# Designing a nanobody against a NIPSNAP domain-containing protein

The target is a NIPSNAP domain-containing protein from the PVC group.

Target sequence: MSRIVSIHEYELRPGVDPAEFERAVLRYWGEGRPHLPGLEDRWLLKGIKGHRCGRYAAVWIYRDRVSWEAVWGPPDRPVDRRGYPPEWIAWEEFIGQFLDRDPDRIVFSVYEVCR

Starting nanobody, numbered sequentially: QVQLVESGGGLVQAGGSLRLSCAASGNIFSISRMGWYRQTPGSQRELVATINSSGSNSAGNTNYVDSVKGRFTISGDNAKNTVYLQMSSLKPEDTAVYYCNLRGFLAHTGRAYDYWGQGTQVTVSS

The predicted pose of the binder on its target:
């Protein structure tokens, strides 16, 4: 079964200290939150080259498609906020204080590993 | 289904003030922008002001069309899923139907969706 990799590209609000953002995220995750079924790993990435240079992304790694769909719904019929896990809602409230949340600039992408 | 209900329009003398409200029900979006557009007969809807959703302990970013800067203020009340447009120093040129808009991004889809209210008339007499 193939792992699922979800990539959430972030844009920081003007005036947010990047080092503060990094520490806040890593502290939050260091407390084991959010807990999601089938989630195996999470990474905070900082771009070092290209159009994302100096910008952040979070990577969320799920065991398989079945586990991912059990939380988020199938790709063509995703759950909406009413069906989100409570820990994800808490995470969104936390991270949103650092982010420029523009529906036209937020990029969330989900990949299945080809192997 | 998302529904948007505008209120607060009406007739006002030039130089006066009005406060528009837009209450959203059934909002299913984790990331959204709400705002106001206006339209006169024979013209396309014109952006007036927008405000992005915010997380805890922060205010959302705002944007205004130049013709209203300094006169109109958009604000949000996350607890009520409501946005307000405080309109001051009104001019006859501000006469229009004002529409509330919600543009939502549904996480894990990569899609944005638009919703519109029915509109509220603002008439500014000279």
């Amino acid at each position: 079964m193939s792992r699922i990799v979800s990539i959430h590209e972030y844009e920081l609000r003007p005036g947010v200290d990047p080092a503060e953002f990094e520490r806040a995220v890593l502290r939050y995750w260091g407390e084991g939150r959010p807990h999601l079924p089938g989630l195996e790993d999470r990474w905070l990435l900082k771009g070092i080259k290209g159009h994302r240079c100096g910008r952040y992304a979070a990577v969320w790694i799920y065991r398989d498609r079945v586990s991912w769909e059990a939380v988020w719904g199938p790709p063509d019929r995703p759950v909406d906020r009413r069906g989100y896990p409570p820990e994800w809602i808490a995470w969104e409230e936390f991270i949103g204080q650092f982010l420029d949340r523009d529906p036209d600039r937020i990029v969330f992408s989900v990949y299945e590993v080809c192997r | 289904q998302v529904q948007l209900v505008e209120s607060g329009g009406g007739l006002v003398q030039a130089g006066g003030s009005l406060r528009l409200s837009c209450a959203a029900s059934g909002n299913i979006f984790s990331i959204s922008r709400m705002g106001w557009y206006r339209q006169t007969p024979g013209s396309q809807r014109e952006l007036v002001a927008t405000i992005n959703s915010s997380g805890s302990n922060s205010a959302g970013n705002t944007n205004y069309v130049d013709s209203v800067k300094g006169r109109f203020t958009i604000s949000g009340d996350n607890a009520k899923n409501t946005v307000y447009l405080q309109m001051s120093s009104l001019k006859p040129e501000d006469t229009a139907v004002y529409y509330c808009n919600l543009r939502g991004f549904l996480a894990h889809t990569g899609r944005a969706y638009d919703y519109w209210g029915q509109g509220t008339q603002v008439t500014v007499s000279s």

All structures and outcomes here are computed predictions, untested by experiment.

## Design 1

Problem: What follows from changing the nanobody's arginine 33 to serine and phenylalanine 105 to leucine?

Solution: Predicted binding is improved, and both replacements carry forward. In CDR1, Ser33 gives up salt bridges to target Asp102 and Asp104. In CDR3, Leu105 keeps target Pro103 and Ile106 but loses Phe108. Nearby Ala107 shifts from target Phe108 to Trp72 and Tyr84, gaining a backbone hydrogen bond to the latter, which may offset the losses.

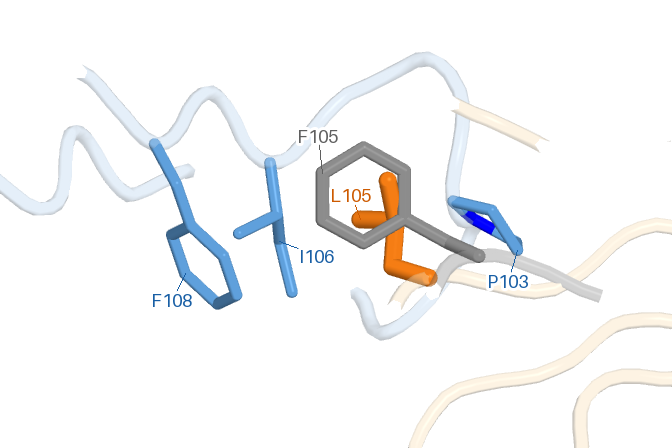
Phenylalanine 105 to leucine beside target Pro103, Ile106 and Phe108, with old side chains gray, new ones orange and target residues blue. The close-ups each come from a single predicted structure, whose polar contacts are dashed; the text goes by what most predictions agree on, which may be fewer bonds.

## Design 2

Problem: How does the nanobody fare with isoleucine 28 to asparagine, leucine 106 to tyrosine and threonine 109 to phenylalanine?

Solution: Predicted binding is reduced relative to design 1. Asn28 adds target Arg82, Tyr106 keeps leucine's partners, target Pro78 and Asp80, and Phe109 reaches target Pro75 and Pro78. These contacts do not explain the decline.

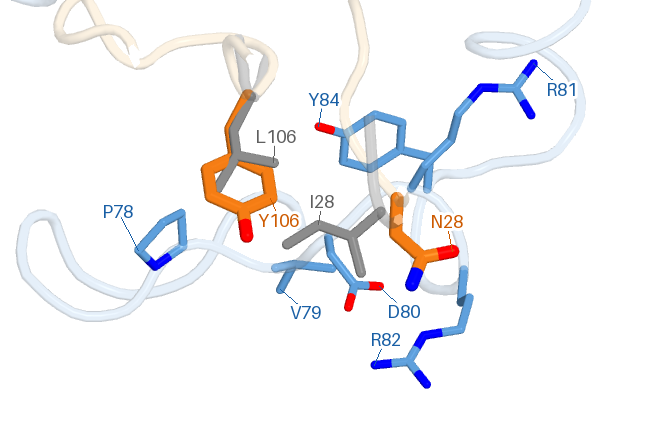
Leucine 106 to tyrosine and isoleucine 28 to asparagine near target Pro78, Asp80, Arg81 and Arg82.

## Design 3

Problem: What about histidine 108 to arginine, glycine 110 to threonine and tyrosine 113 to phenylalanine, all in CDR3?

Solution: The set is predicted to be strongly deleterious, with no reliable placement on the target. His108 had nestled among target His8, Tyr62, Trp68, Trp72 and Trp88, hydrogen bonding to Tyr62. Long, charged arginine may suit this aromatic pocket poorly, though the two peripheral replacements could contribute.

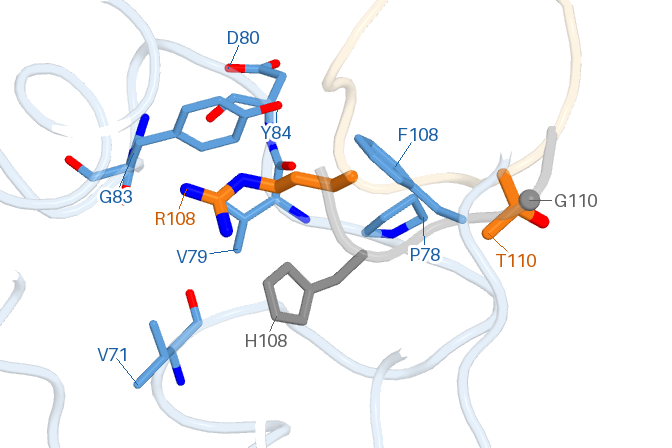
Histidine 108 to arginine and glycine 110 to threonine, overlaid on the earlier pose near target Pro78, Tyr84 and Phe108.

## Design 4

Problem: What do arginine 103 to lysine and tyrosine 113 to alanine do in CDR3?

Solution: Predicted binding falls sharply, leaving the pose uncertain. Arg103 had formed a salt bridge with target Asp104, and lysine keeps the charge but not the hydrogen bonding geometry. Tyr113 only grazed target Pro78 but might support the loop.

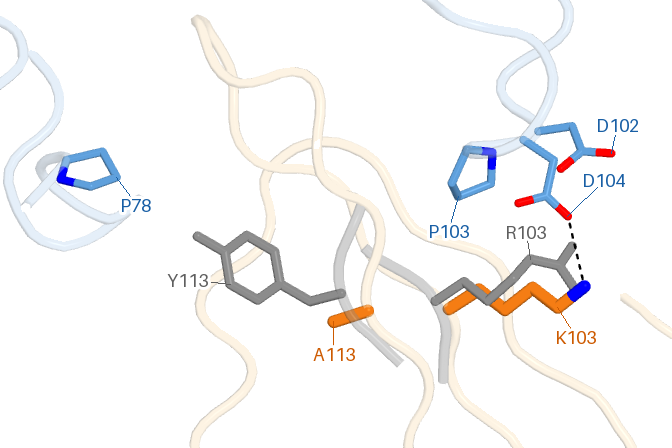
Arginine 103 to lysine and tyrosine 113 to alanine near target Pro78 and Asp104.

## Design 5

Problem: What happens with serine 33 to arginine, serine 54 to glycine and threonine 109 to tyrosine?

Solution: The combination is predicted to be beneficial, replacing design 1 as the best design so far. Arg33 restores its salt bridges to target Asp102 and Asp104. Tyr109 rests against target Pro78, a natural partner for an aromatic ring, whereas threonine hardly met the target. Position 54, in CDR2, stays marginal.

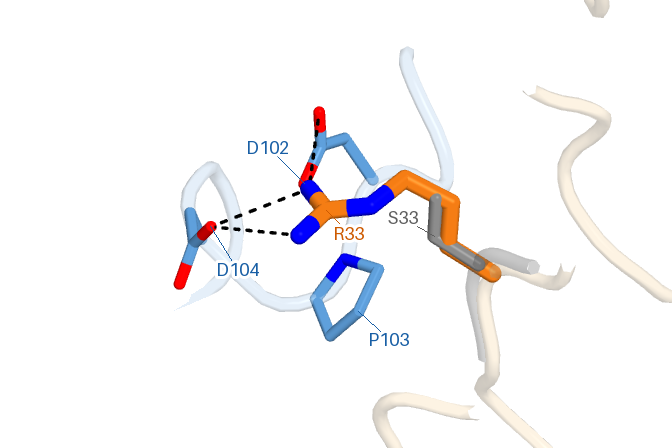
Serine 33 to arginine beside target Asp102, Pro103 and Asp104.

## Design 6

Problem: How do isoleucine 31 to phenylalanine and leucine 105 to tryptophan affect the design?

Solution: Predicted binding is greatly reduced, and no dependable complex emerges. Ile31 in CDR1 and Leu105 had shared a hydrophobic patch formed by target Pro103, Ile106 and Phe108. Enlarging both may crowd it.

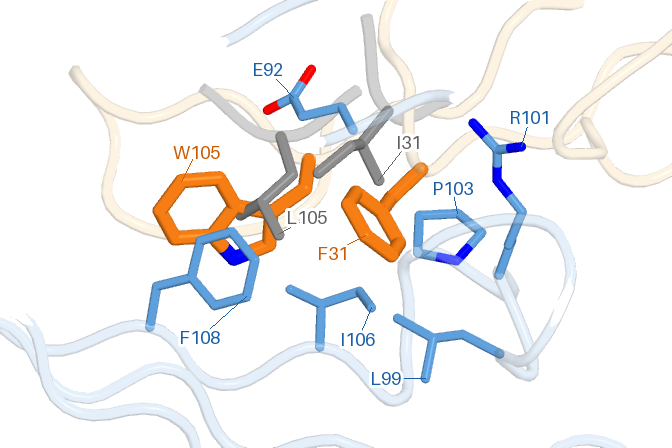
Isoleucine 31 to phenylalanine and leucine 105 to tryptophan near target Pro103, Ile106 and Phe108.

## Design 7

Problem: And if asparagine 52 to isoleucine accompanies isoleucine 31 to phenylalanine and leucine 105 to tryptophan?

Solution: Against design 5, predicted binding is again much reduced. Phe31 gains target Arg101 but loses Pro103, and both new aromatic residues miss target Phe108. In CDR2, Ile52 keeps asparagine's partners, target Arg101 and Asp102. The nanobody's Ser30 and Ala107 also shed contacts, suggesting a poorer overall fit.

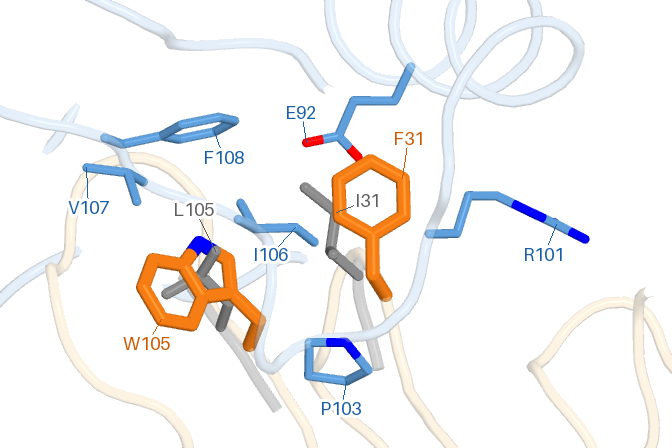
Isoleucine 31 to phenylalanine and leucine 105 to tryptophan with target Arg101, Pro103, Ile106 and Phe108.

## Design 8

Problem: What comes of leucine 106 to methionine, histidine 108 to tryptophan and glycine 110 to alanine?

Solution: These CDR3 replacements are predicted to be highly deleterious, and the pose is unresolved. Leu106 had lain against target Pro78 and Asp80, while Gly110 was peripheral. Tryptophan may be too large for histidine's pocket, or to preserve its hydrogen bond with target Tyr62.

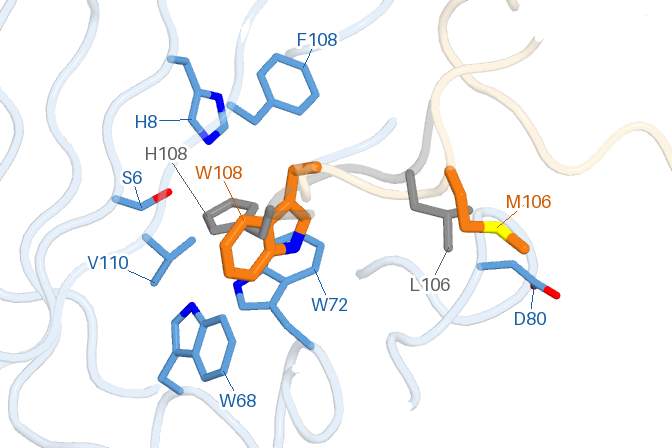
Histidine 108 to tryptophan and leucine 106 to methionine near target His8, Trp68, Trp72 and Asp80.

## Design 9

Problem: What is the effect of leucine 105 to tryptophan with alanine 107 to serine?

Solution: Predicted binding drops steeply, without a trustworthy pose. Ala107 had contacted target Trp72, Tyr84 and Trp88, and serine adds only a hydroxyl. Bulky Trp105, shared with designs 6 and 7, is the likelier cause.

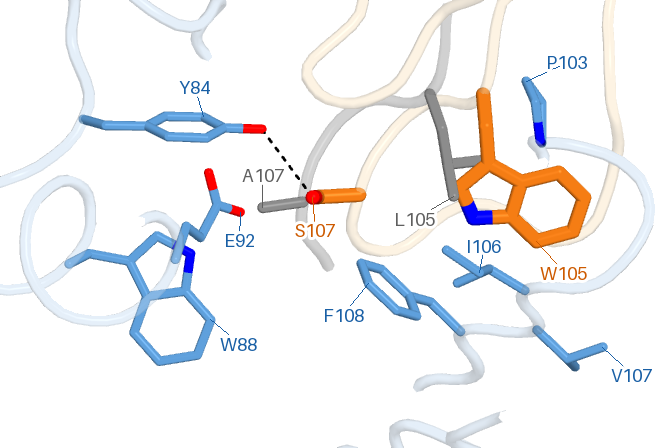
Alanine 107 to serine and leucine 105 to tryptophan near target Tyr84, Trp88, Ile106 and Phe108.

## Design 10

Problem: How about serine 30 to isoleucine, serine 58 to asparagine and histidine 108 to glycine?

Solution: Predicted binding is severely reduced, and the nanobody cannot be placed with confidence. Isoleucine cannot reproduce Ser30's side-chain hydrogen bond to target Glu92, and glycine would leave the aromatic pocket empty. Ser58 had no consistent target partner.

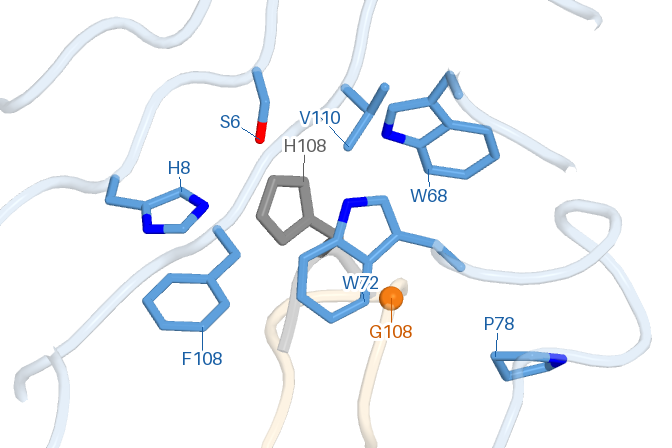
Histidine 108 to glycine among target His8, Trp68 and Trp72.

## Design 11

Problem: How does CDR1 respond to isoleucine 28 to tryptophan, phenylalanine 29 to tyrosine and serine 30 to aspartate?

Solution: The trio is predicted to be very deleterious, yielding no credible pose. Ile28 had lain along target Asp80 and Arg82 with a backbone hydrogen bond to Arg81, which Phe29 only brushed. Tryptophan may disturb that arrangement, and Asp30 may repel target Glu92.

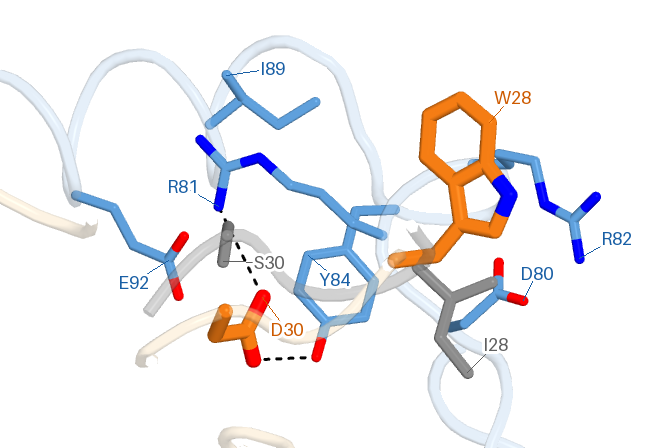
Serine 30 to aspartate and isoleucine 28 to tryptophan near target Asp80, Arg81, Arg82 and Glu92.

## Design 12

Problem: What results from isoleucine 31 to phenylalanine, asparagine 52 to isoleucine and alanine 107 to serine?

Solution: Predicted binding is improved over design 5, making this the best design so far. Ser107 loses target Trp72 but keeps the backbone bond to Tyr84 and adds hydrogen bonds to Trp88 and Glu92. Phe31 trades target Pro103 for Arg101 while retaining Ile106 and Phe108, and Ile52 keeps asparagine's contacts. Design 7 also had Phe31 and Ile52, so the contrast lies in keeping Leu105, adding Ser107, or both.

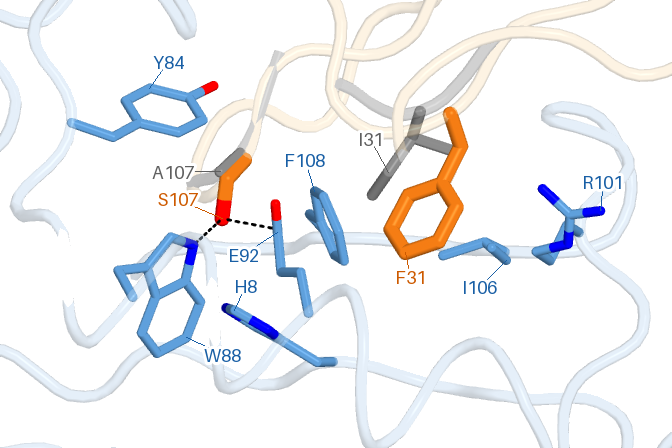
Alanine 107 to serine and isoleucine 31 to phenylalanine with target Tyr84, Trp88, Glu92, Arg101 and Phe108.

## Design 13

Problem: What changes with serine 32 to alanine in CDR1 and glycine 104 to alanine in CDR3?

Solution: The pair is predicted to be deleterious relative to design 12. Both positions had been marginal. Ala32 gains a backbone hydrogen bond to target Arg101, and Ala104 skims target Pro103. However, the nanobody's Ile28 loses target Asp80 and Arg82 as CDR1 rearranges around Arg81, possibly outweighing the gains.

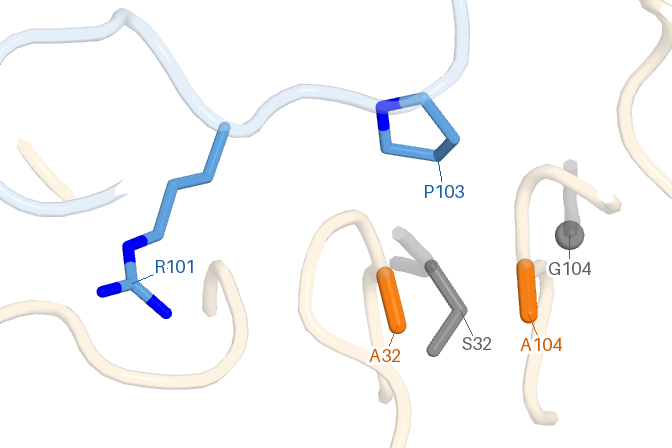
Serine 32 to alanine and glycine 104 to alanine beside target Arg101 and Pro103.

## Design 14

Problem: Where do serine 32 to alanine, serine 58 to asparagine and leucine 105 to tryptophan lead?

Solution: Predicted binding is substantially reduced. Ala32 and Asn58 remain peripheral, and Trp105 keeps leucine's partners, target Ile106 and Phe108. Yet Ser107 loses its packing against target Trp88, and His108 its hydrogen bond to target Tyr62. The larger ring may displace CDR3.

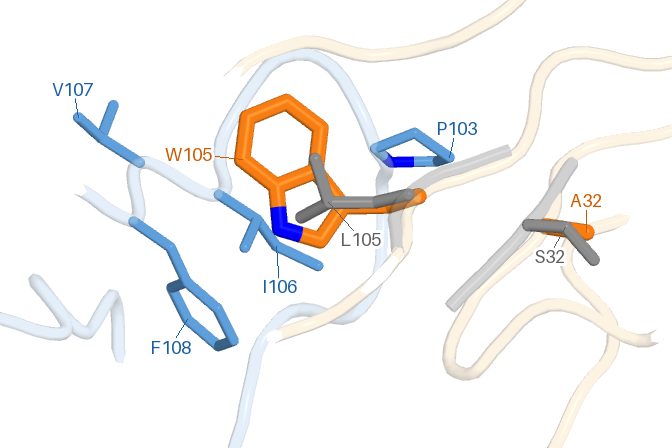
Leucine 105 to tryptophan and serine 32 to alanine near target Pro103, Ile106 and Phe108.

## Design 15

Problem: What do phenylalanine 31 to glutamine, serine 56 to threonine and serine 107 to glycine bring?

Solution: A large reduction in binding is predicted, with no convincing pose. Polar glutamine replaces a ring that met target Arg101, Ile106 and Phe108, and glycine removes the hydroxyl beside target Trp88 and Glu92. Threonine could, in principle, preserve Ser56's hydrogen bond to target Glu93.

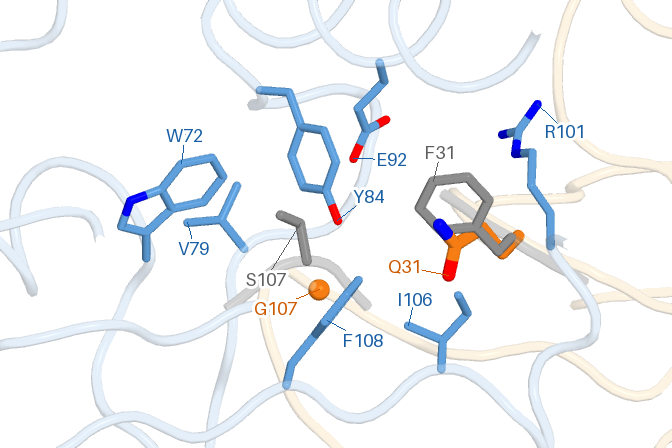
Serine 107 to glycine and phenylalanine 31 to glutamine near target Tyr84, Glu92, Ile106 and Phe108.

## What this target wants

Design 12 is the best overall, with predicted binding greatly improved over the start. It carries Phe31, Ile52, Gly54, Leu105, Ser107 and Tyr109.

Final sequence: QVQLVESGGGLVQAGGSLRLSCAASGNIFSFSRMGWYRQTPGSQRELVATIISGGSNSAGNTNYVDSVKGRFTISGDNAKNTVYLQMSSLKPEDTAVYYCNLRGLLSHYGRAYDYWGQGTQVTVSS

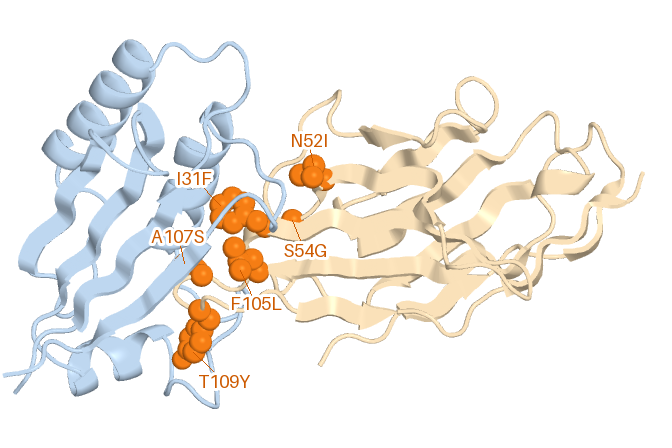
The final complex, with the target pale blue, the nanobody pale orange and side chains that differ from the start as orange spheres.

Replacements always came in groups, so individual preferences are inferences. In CDR3, the predictions favor histidine at 108 for the target's aromatic pocket, a small hydrogen bonding serine at 107, leucines at 105 and 106, and tyrosine at 109 against target Pro75 and Pro78.

Elsewhere, they favor arginines at nanobody positions 33 and 103 for the target's acidic Asp102 and Asp104, a hydrophobic residue at 31, isoleucine at 28, and serines at 30 and 56 facing target Glu92 and Glu93.

They argue against tryptophan at nanobody position 105, replacing His108, or putting isoleucine or aspartate at 30. Every design with one of these changes suffers a large predicted loss.